Researcher: How does a small helical binder grip a surface where greasy side chains lie beside acidic ones and exposed backbone? The target is a glutathione transferase from Pentapetalae.

Target sequence: MVVKVYGLAYVSLKHVLVCLIEKEIEFETVPVDIFKGEHKDPEFLKLQPFGVLPLIQDGDYSLYESRAIIRYYAEKYKS

Starting binder: SPPPASRAELLRDAHELVDAIEDGDPERGKRIVRRYLRRGDRRLARLFLRALRAAAEAAGAPPEAYDVDEVEEEIAN

This is the structural model for those sequences.
Amino acid sequence: MVVKVYGLAYVSLKHVLVCLIEKEIEFETVPVDIFKGEHKDPEFLKLQPFGVLPLIQDGDYSLYESRAIIRYYAEKYKS
Amino acid sequence: SPPPASRAELLRDAHELVDAIEDGDPERGKRIVRRYLRRGDRRLARLFLRALRAAAEAAGAPPEAYDVDEVEEEIAN
């Protein structure tokens, strides 16, 4: 399953992209326009109830915050 | 058949790709993608191309400034 990265434009680009490349994780970006309120759309809030960006969706897991995302993939790869 | 890229090499190339976008130098980013393609690693070439597109979009650059569709077609062939 391809990892979905929501709202990449609102984060430190290096931290997320370098992590995904280093772990060879296939991903696609999903643009989220906060000026149109897309981060408050019901479908987005199912993934991130606080309406906060960025969000990564990896299968059934939804993660936010660059440090949490990096930590998640560091642990997943470690094993 | 080319040897697999090392993790150190992937890390270096990932940083360089992001640096290229931040510096406004699309040719550096495209050279990375094409290097993986010339090495025969289509999977990594595609991964880096997705990263190049994502970085360009995040930086507000138009995708045509990076010839992303042209490079994607090169990978498909």
């Amino acid at each position: 399953m391809v990892v979905k990265v929501y709202g990449l434009a609102y984060v430190s680009l290096k931290h997320v992209l370098v992590c995904l490349i280093e772990k060879e994780i296939e991903f696609e970006t999903v643009p989220v326009d906060i000026f149109k309120g897309e981060h408050k759309d019901p479908e987005f809030l199912k993934l991130q109830p606080f309406g906060v960006l960025p969000l990564i969706q990896d299968g059934d897991y939804s993660l936010y915050e660059s440090r949490a995302i990096i930590r998640y993939y560091a642990e997943k790869y470690k094993s | 058949s080319p040897p697999p890229a090392s993790r150190a090499e992937l890390l270096r190339d990932a940083h360089e790709l992001v640096d290229a976008i931040e510096d406004g130098d699309p040719e550096r980013g495209k050279r990375i993608v094409r290097r993986y393609l010339r090495r025969g690693d289509r999977r990594l070439a595609r991964l880096f191309l997705r990263a190049l597109r994502a970085a360009a979009e995040a930086a507000g650059a138009p995708p045509e400034a990076y010839d992303v569709d042209e490079v994607e077609e090169e990978i498909a062939n």

Modeller: It has to cover the hydrophobic patch without leaving polar groups unpartnered. Here the binder's first and third helices lie against target Leu13, Val18, Ile21 and Phe27, with Lys14 and Glu24 offering charges. All structures and binding effects discussed here are computed, not measured.

Researcher: What does Pro4Ser/Pro26Val/Phe48Ile do to the binder? Phe48 rests on target Ile21, and neither proline has a steady contact.

Modeller: Predicted binding is about unchanged, so the starting design remains the current lead. Ile48 only grazes Ile21, and small packing gains and losses elsewhere may cancel.

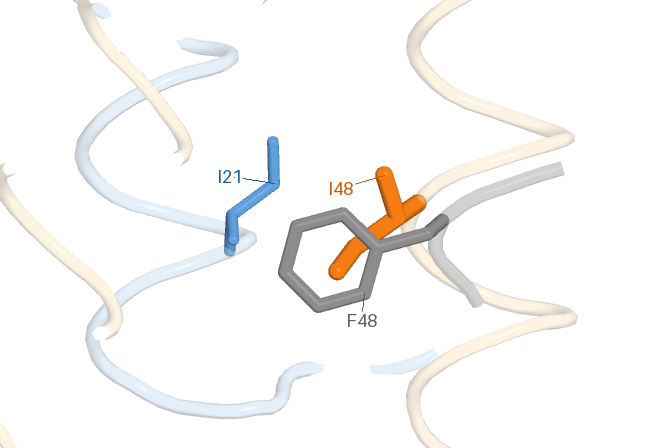
Phe48Ile beside target Ile21, with the old side chain gray, the new one orange and target residues blue. Each close-up shows one of several predicted models, with close polar atoms joined by dashes; only those that persist from model to model count as bonds in the text.

Researcher: And Arg7Tyr/Ala58Asn? Arg7 lies against target Glu22, near Lys23, while Ala58 touches target Ala9 and Leu13.

Modeller: This mutant ranks lower, with no reliable placement on the target. Losing a positive charge beside Glu22 or crowding the alanine's spot could be responsible.

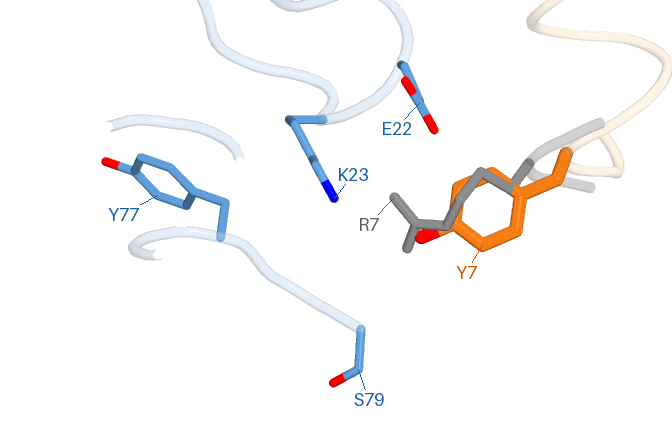
Arg7Tyr near target Glu22 and Lys23.

Researcher: What about Ala14Trp/Asp19Tyr/Ala54Ser? On the target, Ala14 meets Val18 and Ile21, Asp19 pairs with Lys14, and Ala54 skims Leu8, Leu17, Phe27 and Thr29.

Modeller: It is a poorer predicted binder, and its pose is uncertain. Tryptophan probably needs more room than alanine leaves, and tyrosine cannot keep the salt bridge.

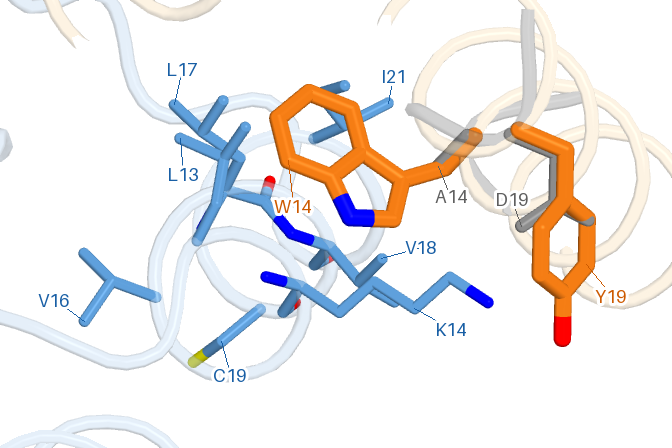
Ala14Trp/Asp19Tyr overlaid on the earlier pose, near target Lys14, Val18 and Ile21.

Researcher: Arg7Leu/Leu10His/Phe48Leu changes the residues touching target Glu22, Glu24 and Ile21, respectively. How does it fare?

Modeller: It is predicted to destabilize the complex. No dependable pose emerges to explain why, though Arg7's charge is again missing.

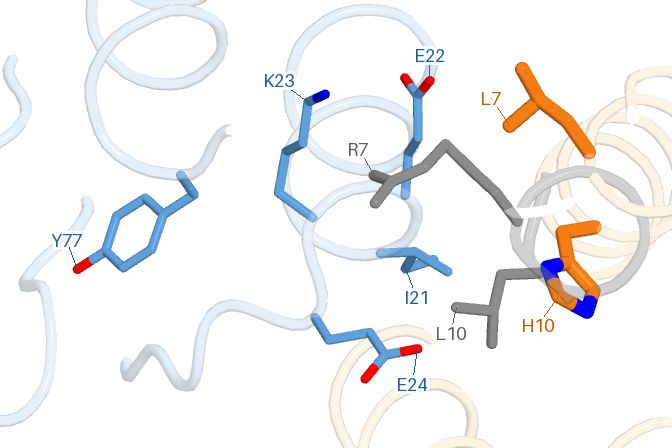
Arg7Leu/Leu10His near target Ile21, Glu22 and Glu24.

Researcher: Take Ala5Pro/Leu10Lys. Ala5 has no steady partner, and Leu10 leans on target Glu24.

Modeller: The pair is predicted to be harmless but no improvement, and is not kept. Lys10 forms a salt bridge with Glu24 and a hydrogen bond to the backbone of target Glu22. Lost packing between binder Ala55 and target Leu13 may offset that.

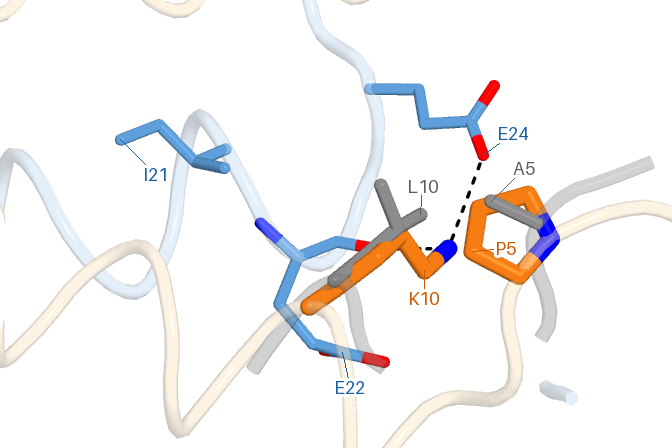
Ala5Pro/Leu10Lys, with target Ile21, Glu22 and Glu24.

Researcher: And Val18Ile/Val33Ile? Binder Val18 sits against target Leu13, Lys14 and Leu17; Val33 is off the interface.

Modeller: The ranking hardly moves, and the current lead stays. Ile18 keeps Lys14 and Leu17 but loses Leu13, so an extra methyl group seems tolerable.

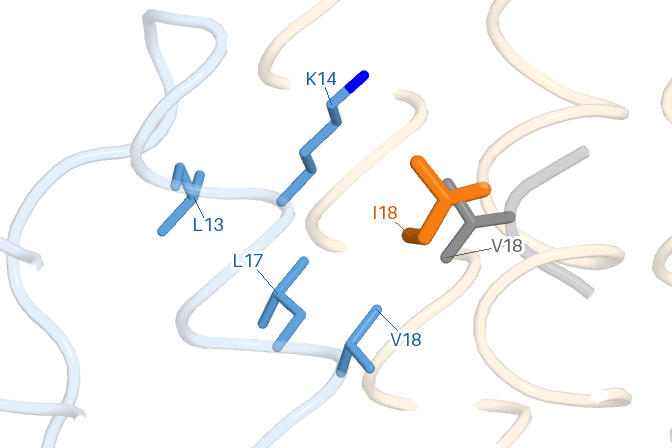
Val18Ile among target Leu13, Lys14 and Leu17.

Researcher: Val18Tyr/Arg43Lys changes that same valine, plus the arginine paired with target Glu24. What happens?

Modeller: Predicted binding is weaker, with no settled arrangement. The ring may be too large where isoleucine fits, or lysine may not reproduce arginine's reach.

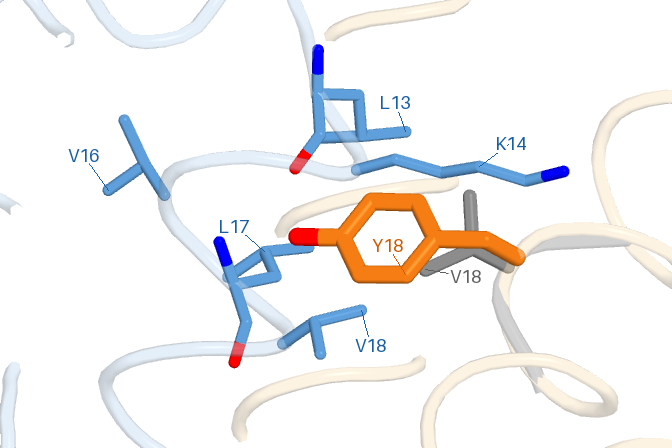
Val18Tyr overlaid on the earlier pose, near target Leu13, Lys14 and Leu17.

Researcher: What of Arg43Gln/Ala58Met, at the bridge to target Glu24 and the contact with target Ala9 and Leu13?

Modeller: Together they are predicted to be harmful, and the docking is unclear. Glutamine gives up the charge, while methionine may hold the helix away from the target.

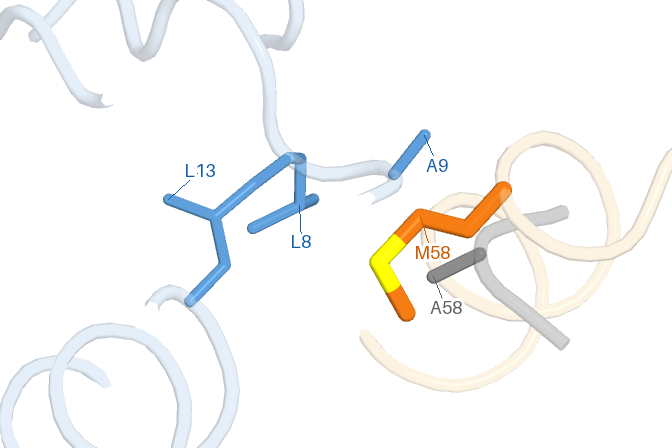
Ala58Met near target Leu8, Ala9 and Leu13.

Researcher: Consider Ala54Arg/Ala58Leu. Ala54 only brushes the target around Leu8 and Thr29, and Ala58 meets its Ala9 and Leu13.

Modeller: That mutant ranks lower and lacks a trustworthy pose. Two bulky side chains a helical turn apart plausibly overfill the space by the target's loop.

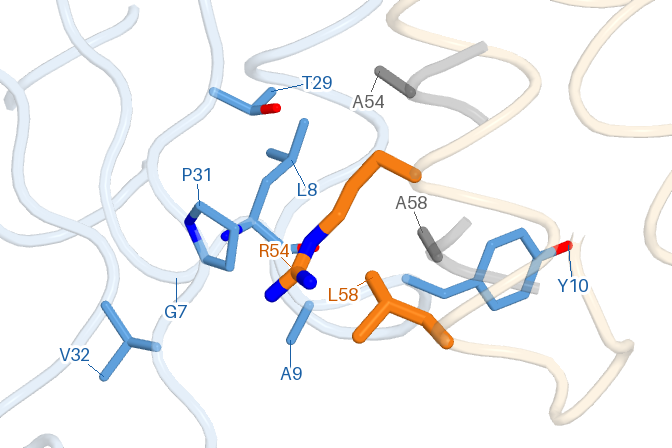
Ala54Arg/Ala58Leu near target Leu8, Ala9 and Thr29.

Researcher: And Glu22Gln/Arg43Tyr/Leu44Ile? Binder Glu22 just reaches target Lys14, while Arg43 and Leu44 both contact target Glu24.

Modeller: Predicted binding weakens, and the placement is doubtful. Arg43's salt bridge is a suspect again, although it never changes alone.

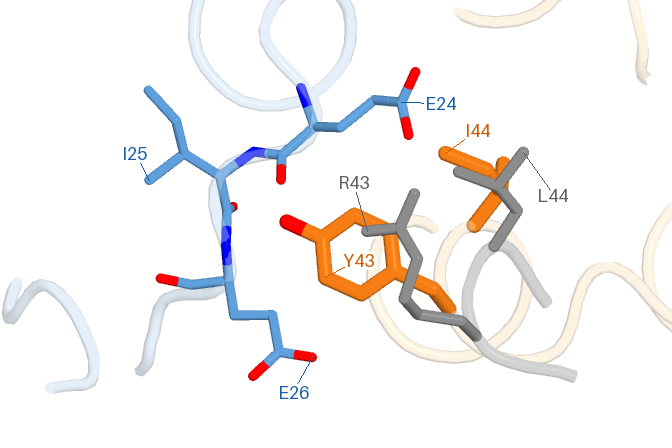
Arg43Tyr/Leu44Ile overlaid on the earlier pose, beside target Glu24, Ile25 and Glu26.

Researcher: How about Leu10Lys/His15Glu/Ala54Asn? Leu10 touches target Glu24, His15 touches target Val18, and Ala54 lightly meets the surface around target Leu8 and Thr29.

Modeller: This is a better predicted binder and becomes the current lead. Asn54 hydrogen-bonds to the backbone of target Gly7 and Ala9, Lys10 again engages target Glu22 and Glu24, and Glu15 stays on Val18. Binder Arg43 also gains a salt bridge to target Glu26. Since Lys10 brings no net gain alongside Ala5Pro, Asn54 is an attractive explanation, its short amide suiting exposed backbone, but no mutant isolates it.

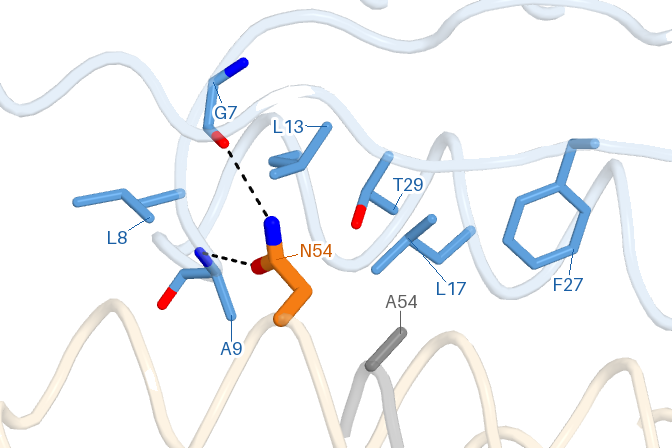
Ala54Asn near target Gly7, Leu8, Ala9 and Thr29.

Researcher: On that background, what does Leu17Thr/Asp41Arg/Phe48His do? Binder Leu17 and Asp41 lack steady contacts, and Phe48 rests on target Ile21.

Modeller: It is predicted to stabilize the complex, and all three mutations carry forward. Arg41 forms a salt bridge with target Glu24, His48 keeps a ring on Ile21, and Thr17 stays off the interface. Turning an acid into a base near Glu24 probably contributes.

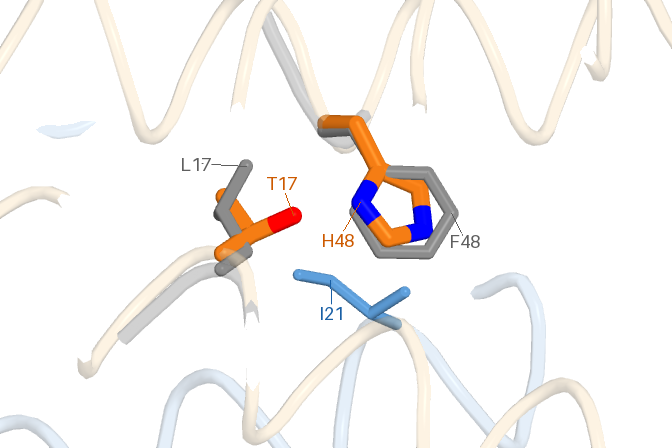
Leu17Thr/Phe48His, with target Ile21.

Researcher: And Lys10Tyr/Leu47His? Lys10 holds target Glu22 and Glu24, and Leu47 spans target Ile21 and the stretch from Glu24 to Phe27.

Modeller: Predicted binding is far weaker, with no convincing pose. A salt bridge goes, and polar histidine likely fits the broad patch less well than leucine.

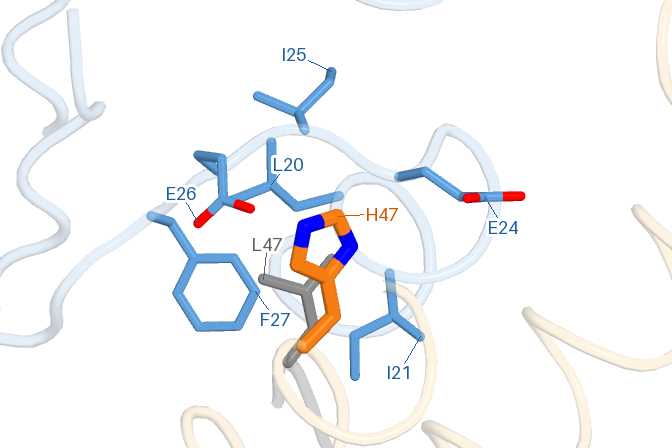
Leu47His overlaid on the earlier pose, near target Ile21, Ile25 and Phe27.

Researcher: What about Lys10Glu/Glu22Tyr/Leu44Lys? Lys10 pairs with target Glu24, binder Glu22 touches target Tyr10, and Leu44 covers target Ile21 and Glu24.

Modeller: It ranks lower, despite new contacts. Tyr22 hydrogen-bonds to the backbone of target Ala9 and Tyr10, and Lys44 bridges to Glu24 and bonds to nearby backbone. But Glu10 puts a negative charge beside Glu24, and that repulsion may outweigh them.

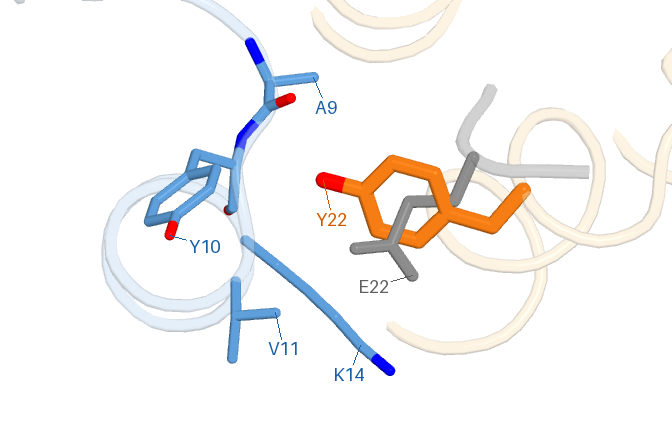
Glu22Tyr near target Ala9, Tyr10 and Lys14.

Researcher: Take Lys10Glu/Ala14Val/Arg41Val. Lys10 and Arg41 both pair with target Glu24, and Ala14 lies against target Val18 and Ile21.

Modeller: It is a much poorer predicted binder, and cannot be placed with confidence. Glu24 loses basic partners and faces an acid, while even valine may crowd position 14.

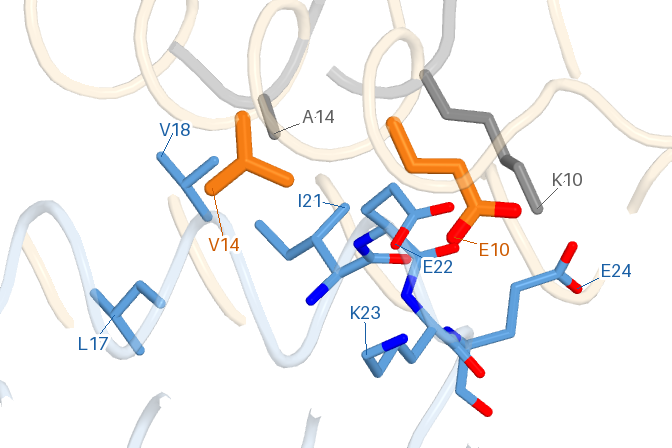
Lys10Glu/Ala14Val overlaid on the earlier pose, near target Val18, Ile21 and Glu24.

Researcher: And Arg7Phe/His48Asn/Ala58Gln? In the current lead, Arg7 bridges to target Glu22, His48 touches target Ile21, and Ala58 touches target Leu8.

Modeller: These are predicted to destabilize the complex greatly, leaving its geometry uncertain. Lost charge, lost ring packing and added bulk could each play a part.

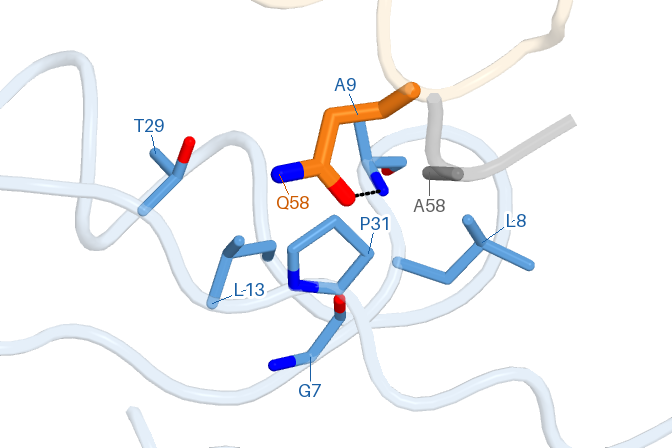
Ala58Gln near target Leu8, Ala9 and Leu13.

Researcher: What does Val33Ile/Glu57Thr do? Val33 has no steady target contact, and Glu57 just grazes target Pro31.

Modeller: Predicted binding is stronger, making this the current lead. Thr57 settles against target Leu8, which suits a short side chain with a methyl group. Ile33 stays off the interface and makes no evident difference alongside Val18Ile, so threonine is the likelier contributor.

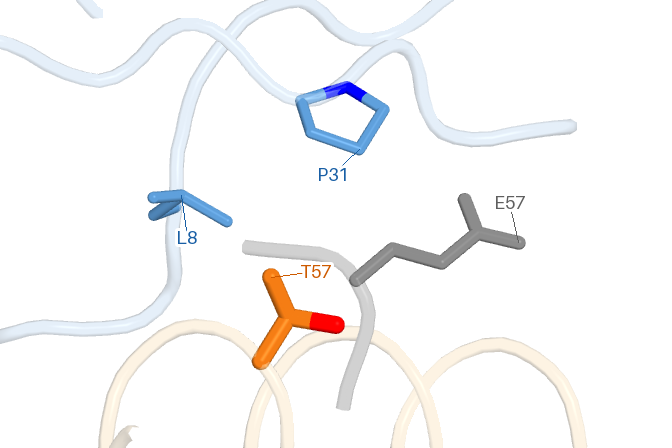
Glu57Thr near target Leu8 and Pro31.

Researcher: And Ala14Pro/Arg50Asn? Ala14 meets target Val18 and Ile21. Arg50 pairs with target Glu26 and contacts target Phe27, including a backbone hydrogen bond.

Modeller: The mutant ranks far lower, without a credible pose. Proline probably distorts the first helix, and asparagine lacks arginine's length and charge.

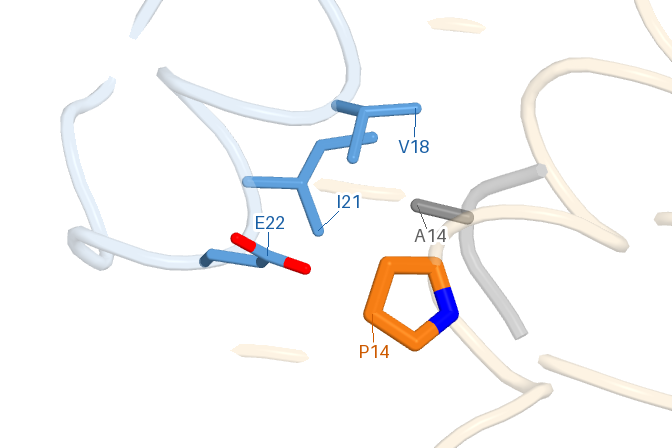
Ala14Pro near target Val18, Ile21 and Glu22.

Researcher: Which design comes out best overall?

Modeller: The one carrying Leu10Lys/His15Glu/Leu17Thr/Val33Ile/Asp41Arg/Phe48His/Ala54Asn/Glu57Thr. It is a far better predicted binder than the start, with a confidently modelled interface.

Final binder: SPPPASRAEKLRDAEETVDAIEDGDPERGKRIIRRYLRRGRRRLARLHLRALRNAATAAGAPPEAYDVDEVEEEIAN

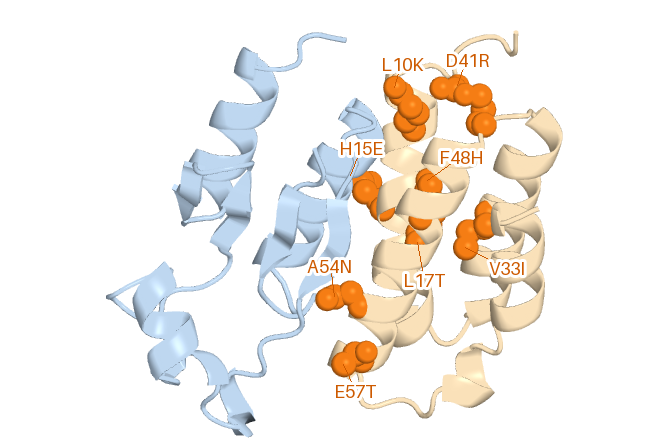
The final complex, with the target pale blue, the binder pale orange and side chains that differ from the start as orange spheres.

Researcher: So what does this target want from a binder?

Modeller: The predictions favor basic side chains at binder positions 7, 10, 41, 43, 46 and 50, facing target Glu22, Glu24 and Glu26, and acids at 19 and 22, facing target Lys14. Between them, Leu44, Leu47 and a ring at 48 cover target Ile21, with a tiny Ala14 and valine or isoleucine at 18 along the target's helix. By the target's loop around Leu8, they favor Asn54 for backbone hydrogen bonds, with compact Thr57 and Ala58.

They disfavor an acid at 10, proline or bulk at 14, larger residues at 58, and replacing the arginines at 7, 43 or 50. Because the mutations come in groups, each positional preference remains an inference.